The starting design was a 75-residue minibinder that lay against its target, a fluoroacetyl-CoA thioesterase from Spirochaetota, with one strand paired to a target strand and a helix resting nearby. No experiments stand behind this account: structures and binding effects alike are computational predictions.

Target sequence: MELKEGIFAEKEIIVEEKYVASHLGSGGVPVYATPMMVLHMEETSRLVVDHLLEPGKATVGAFIAVKHLAPTPKGMRVHIRSELVKIEGRMLTFKVEAWDEVEKVGEAEHLRSIIDIERFAERIEKKKAIAASK

Starting binder: GNEPEYLRKVTVESEDGELYVVAEPLVEENGKKWAAIRIFEKETGRMIAQVMLPYTDDEEDLEEQGKAFLRAISR

The binder's fourth strand formed the seam. Its Ile48, Gln50 and Met52 made backbone hydrogen bonds with the target's Ile64, Val66 and His68, while the side chains of Gln50 and Met52 lay against target Ala65 and Lys67. Just before that strand, binder Arg46 hydrogen-bonded to the backbone of target Ala62, and Met47 rested on target Phe63.

Around the seam, binder Trp34 covered target Lys67 and Leu69, and Leu53 met target Thr34. From the binder's helix, Asp61 and Glu64 reached target His23, and Phe69 leaned on target Pro35 and Val38. Salt bridges joined binder Glu18 to target Lys127 and binder Glu29 to target Lys67. Each step was judged against the template, meaning the best design up to that point.

The first step, I48L + L53N + D61H, weakened the modelled interaction. In the template, Ile48 paired with target Ile64, Leu53 touched target Thr34, and Asp61 hydrogen-bonded to target His23. The variant could not be placed reliably, so its contacts are unknown. Leucine and asparagine are generally less at home in strands than the residues they replaced, and histidine lacks aspartate's negative charge, but any of the swaps could have been responsible.

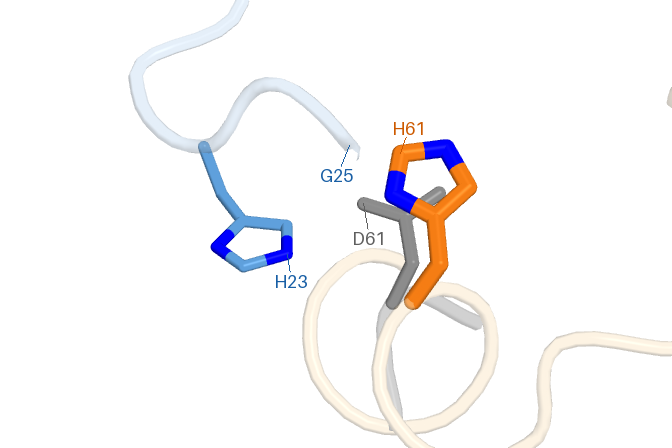
D61H near target His23 and Gly25, with the variant laid onto the earlier pose, the old side chain in gray, the new one in orange and target residues in blue. Here and below, any dashes link polar atoms that lie close in one sampled model; the text follows the consensus of the predictions, so the two can differ.

E64P + Q65N + A72E, all in the binder's helix, was computed to be unfavorable. Glu64 had rested against target His23, while Gln65 and Ala72 only grazed target Thr34 and Pro35. No dependable pose emerged. Proline cannot donate the backbone hydrogen bond that a helix relies on, which makes it a natural suspect, though it was not tested alone.

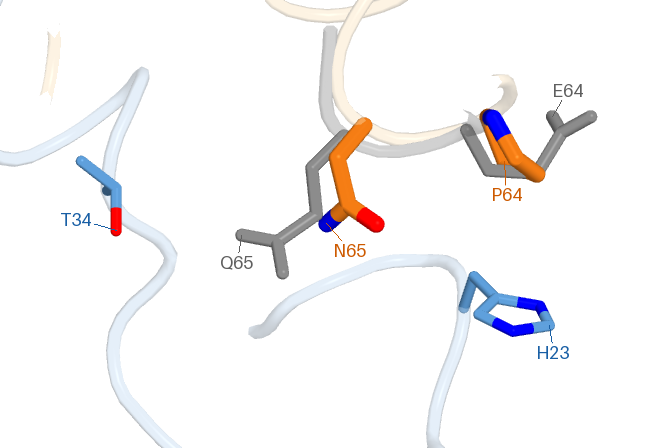
Q65N and E64P beside target His23 and Thr34, with the variant overlaid on the earlier pose.

The single swap Q50M was predicted to destabilize the complex. Gln50 sat in the middle of the seam, bonded through its backbone to target Ile64 and Val66, with its side chain over Ala65. Methionine is about as long and has the same backbone, yet the docking became uncertain. One possible reading is that this spot prefers a polar tip on its side chain.

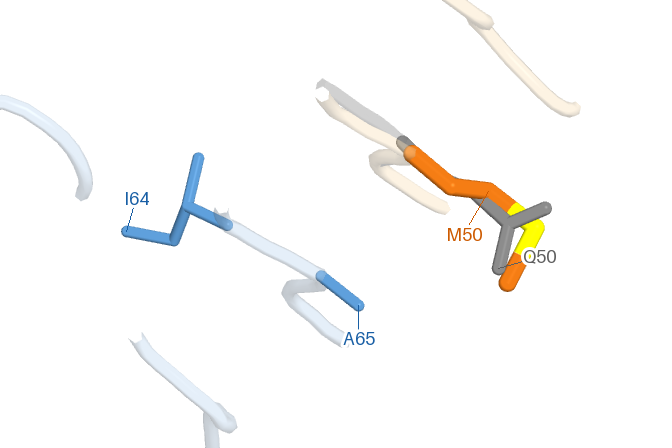
Q50M next to target Ile64 and Ala65.

E18S + I48Y + Q50W was inferior by the score. It removed the binder carboxylate that had paired with target Lys127 and put large aromatic rings on the strand facing target Ile64 and Ala65. Lost attraction and crowding are both plausible causes, and without a trustworthy pose they could not be told apart.

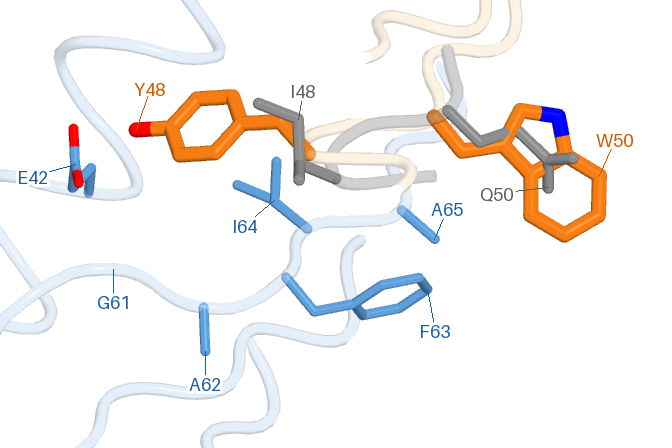
Q50W and I48Y shown with target Glu42 and the stretch from Gly61 to Ala65.

With I48R + E64I + F69W, the design was expected to be a weaker binder. The swaps placed a charge on the strand that paired with target Ile64, made the neighbor of target His23 hydrophobic, and enlarged the ring that had sat on target Pro35 and Val38. The model settled on no convincing arrangement, leaving the individual effects unresolved.

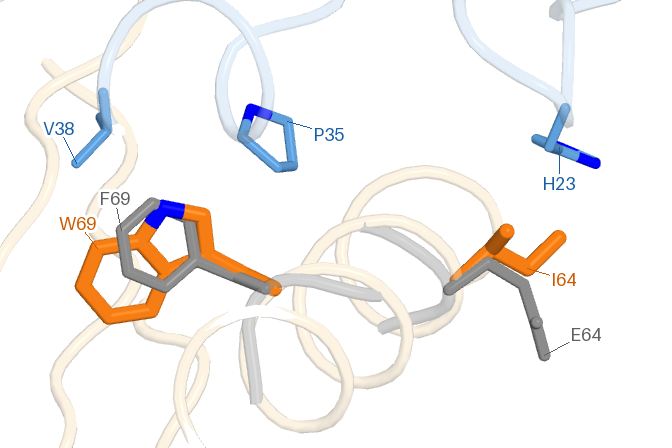
F69W and E64I near target His23, Pro35 and Val38, with the variant superimposed on the earlier pose.

I48Y + A49D + M52Q made the modelled interaction weaker. Binder Ile48 and Met52 had held the ends of the seam, with Met52 also lying along target Lys67, and Ala49 had brushed target Phe63 and Ile64. Again the placement was unreliable. Aspartate is a poor strand former and may have been costly beside those hydrophobic residues, but that is only an inference.

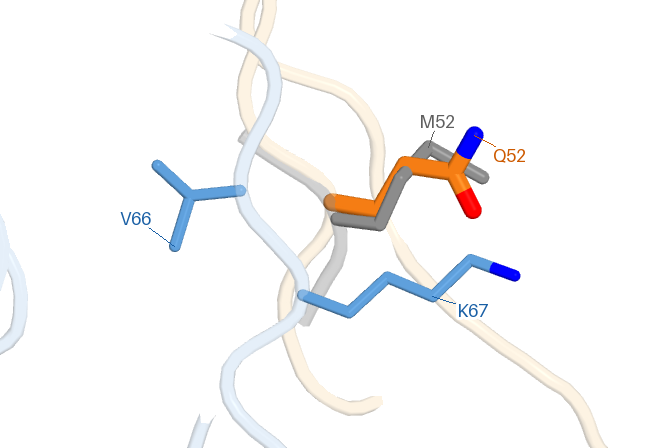
M52Q beside target Val66 and Lys67, with the variant laid onto the earlier pose.

Q50S was computed to be unfavorable. Serine kept the binder's position 50 polar but offered far less side chain to lay over target Ala65, and the variant had no well-defined pose. Taken with the methionine result, this suggests that both reach and polarity matter here.

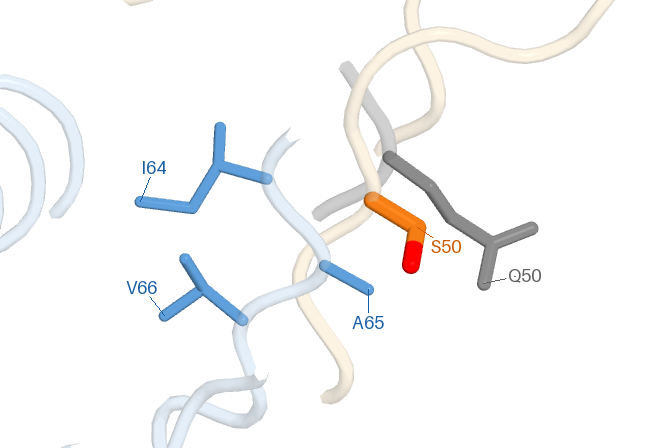
Q50S alongside target Ile64, Ala65 and Val66.

P54D, in the loop after the binder's fourth strand, was predicted to stabilize the complex by a large margin. Pro54 had only skimmed target His68, and Asp54 made no lasting contact with the target. Elsewhere, binder Phe69 gained packing against target Thr34, while Glu29 lost its salt bridge to target Lys67 and Asp61 stopped packing against target His23.

Those shifts do not account for so large a gain. Releasing proline's constraint on the backbone may have let the end of the strand and the helix settle differently. This variant became the template.

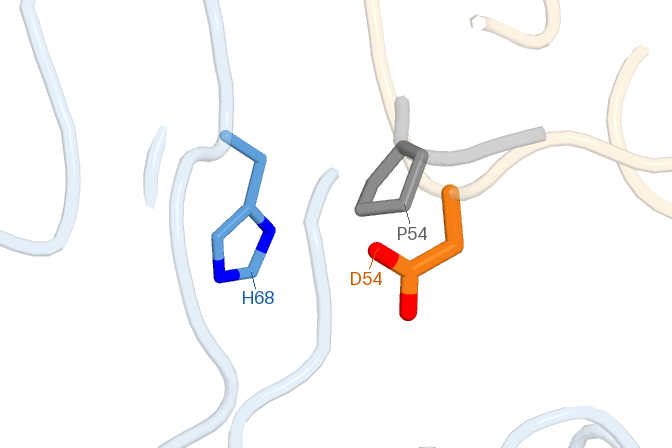
P54D near target His68.

On that template, I48W + M52D was inferior by the score. Both binder positions kept their backbone bonds to the target strand, and Asp52 formed a salt bridge with target Lys67 where methionine had packed against it. An exposed charge pair may be worth less than covering lysine's long hydrocarbon stem, although the bulky Trp48 could equally have been the problem.

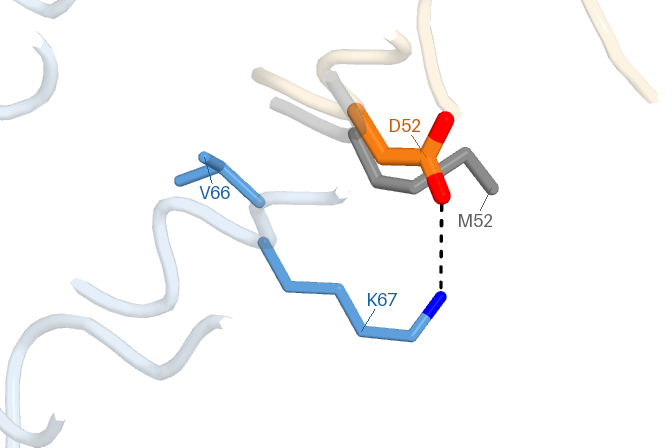
M52D with target Val66 and Lys67.

M47L + Q50E + L53E strengthened the modelled interaction. Leu47 took over methionine's place on target Phe63. Glu50, close to glutamine in length and also polar at the tip, preserved the backbone pairing, though it no longer packed on target Ala65. Glu53 stayed against target Thr34 and added a hydrogen bond to it, something leucine's side chain cannot do. That bond is an appealing explanation, but the swaps were scored together, and all three were carried forward.

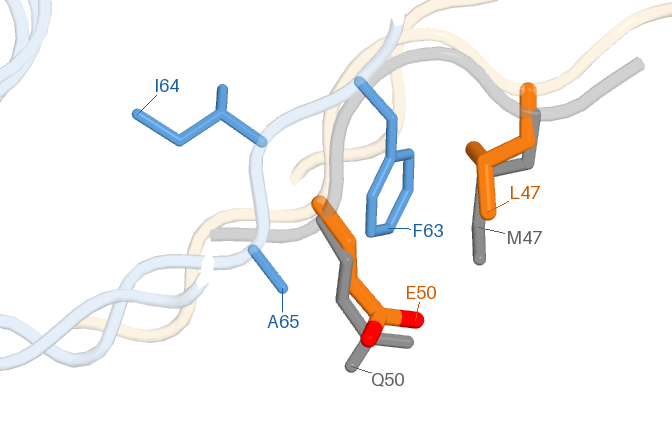
Q50E and M47L beside target Phe63, Ile64 and Ala65.

F69H + R71K, in the binder's helix, was superior by the score. His69 stayed on target Thr34 and Pro35 but gave up phenylalanine's contact with Val38. Arg71 had been hydrogen-bonding to target Ser22 in the template, whereas Lys71 found no steady partner. A more polar ring may suit the neighborhood of a threonine, but the contacts, which only thinned, do not explain the gain. Both swaps joined the template.

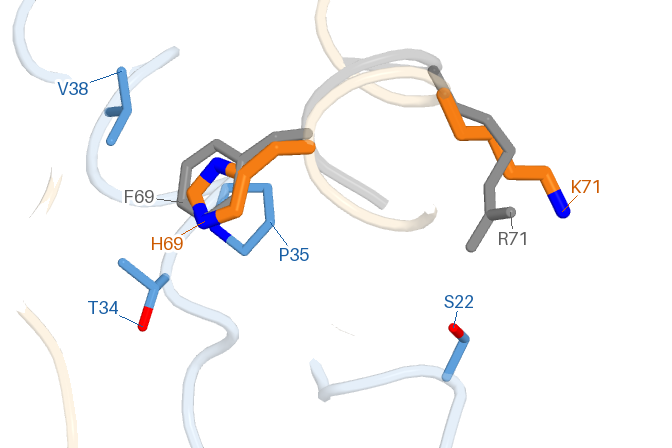
F69H and R71K with target Ser22, Thr34, Pro35 and Val38.

D58E was predicted to destabilize the complex severely. This binder loop position had no persistent contact with the target as either residue, yet binder Trp34 lost its packing against target Lys67. The effect was presumably indirect. Aspartate often steadies a turn by bonding to nearby backbone, and an extra methylene can spoil that geometry.

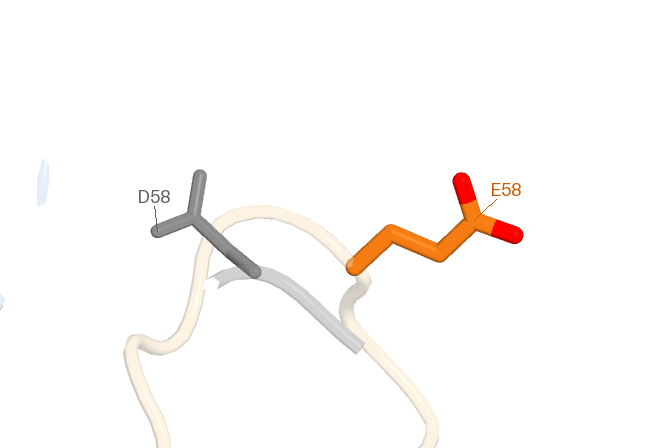
D58E, with the old binder laid onto the new pose and no target residue close enough to draw.

A36G + D58E was computed to be strongly unfavorable. Neither binder position held a contact with the target before or after, although Glu53 gained packing on target His68 and Glu60 on target His23. Glycine can loosen a strand, but D58E had been very costly by itself, so the share owed to A36G is unclear.

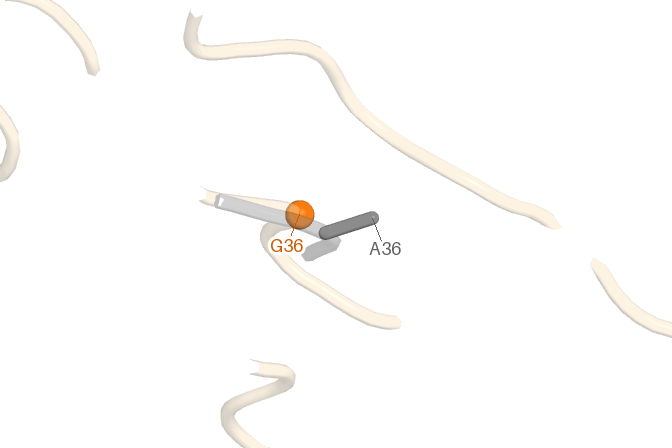
A36G, with no target residue near enough to be shown.

After W34H + E50N, the design was expected to be a much weaker binder, and it docked in a different place. Trp34 had covered target Lys67 and Leu69, whereas His34 just grazed target Met1. Asn50 bonded to target Glu10 instead of pairing with Ile64 and Val66. Shrinking both side chains together apparently left too little to favor the original site.

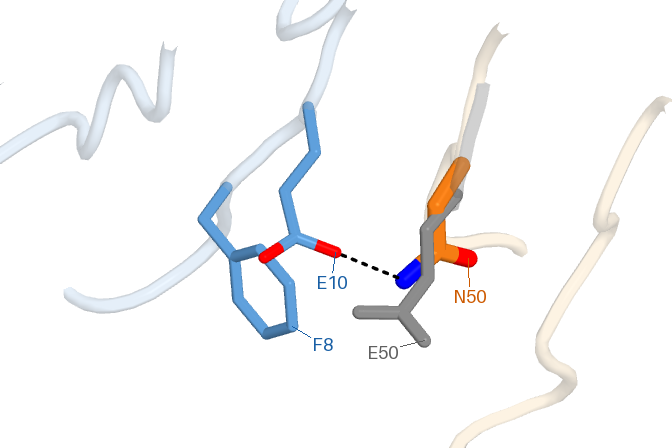
E50N near target Phe8 and Glu10, with the old binder laid onto the new pose.

E3K + A35Q + D58E weakened the modelled interaction. Binder positions 3 and 35 had no stable target contacts in either form, Glu58 lightly touched target Gly25, Ser26 and Gly27, and binder Glu29 regained its salt bridge to target Lys67. The loss was smaller than with D58E alone, so the accompanying swaps may have softened it, though the contacts do not establish how.

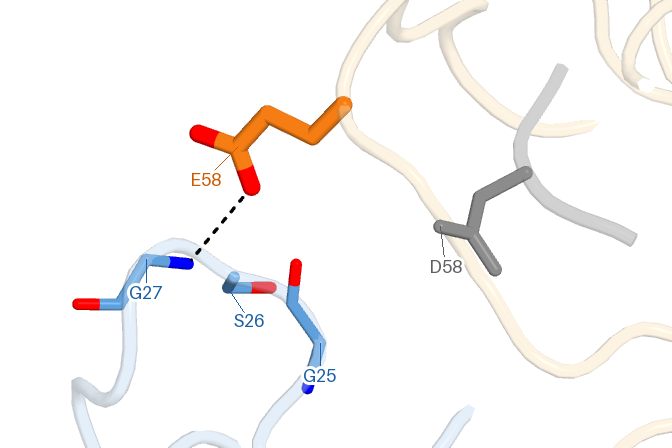
D58E near target Gly25, Ser26 and Gly27, with the old binder overlaid on the new pose.

D54P, which put the original proline back, was inferior by the score. Pro54 again skimmed target His68 and the salt bridge from binder Glu29 to target Lys67 returned, but neighboring Glu53 lost its hydrogen bond to target Thr34. This supports the idea that position 54 acts through the local backbone, helping to aim the residue beside it.

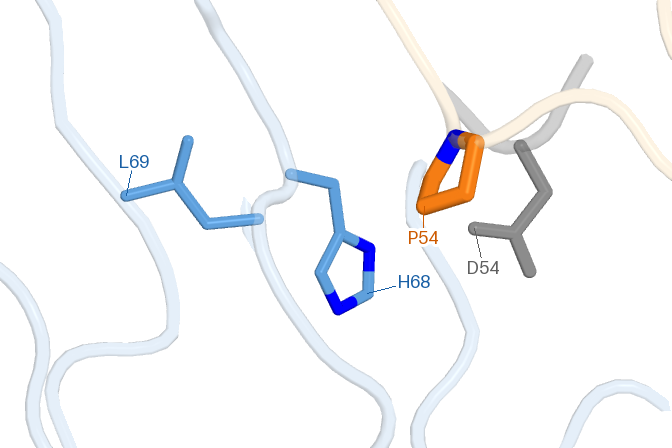
D54P next to target His68 and Leu69.

The best design overall was the template reached at the eleventh step, carrying M47L + Q50E + L53E + P54D + F69H + R71K. It was expected to be a far stronger binder than the starting design, and its interface was predicted with confidence.

Final binder: GNEPEYLRKVTVESEDGELYVVAEPLVEENGKKWAAIRIFEKETGRLIAEVMEDYTDDEEDLEEQGKAHLKAISR

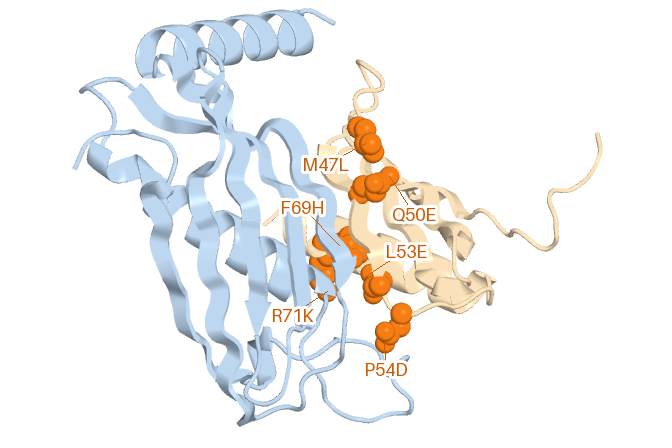
The whole final complex, with the target in pale blue, the binder in pale orange and the side chains that differ from the start as orange spheres.

For this target, the predictions favor a binder strand whose positions 48, 50 and 52 pair with the backbone of target Ile64, Val66 and His68. The preferred design kept isoleucine at 48, a long polar side chain at 50 and methionine at 52. Hydrophobic contacts flanked that seam: binder Leu47 on target Phe63, Val51 on target Val38 and Val66, and Trp34 on target Lys67 and Leu69.

Toward the edges, the models favor a hydrogen-bonding glutamate at 53 and a histidine ring at 69 against target Thr34, though both arrived with other swaps. Binder Arg46 bonded to the backbone of target Ala62, and Glu64 rested on target His23. Acidic residues met target Lys67 and Lys127, with binder Glu28 and Glu43 filling those roles in the final model, but extra salt bridges did not ensure a better score.

The predictions argue most directly against methionine or serine at 50, proline at 54 and glutamate at 58. Replacing Ile48 or shrinking Trp34 also looks risky, on the weaker evidence of combined swaps. Aspartate was favored at both 54 and 58, where the binder's loop made no steady contact with the target yet strongly influenced predicted binding.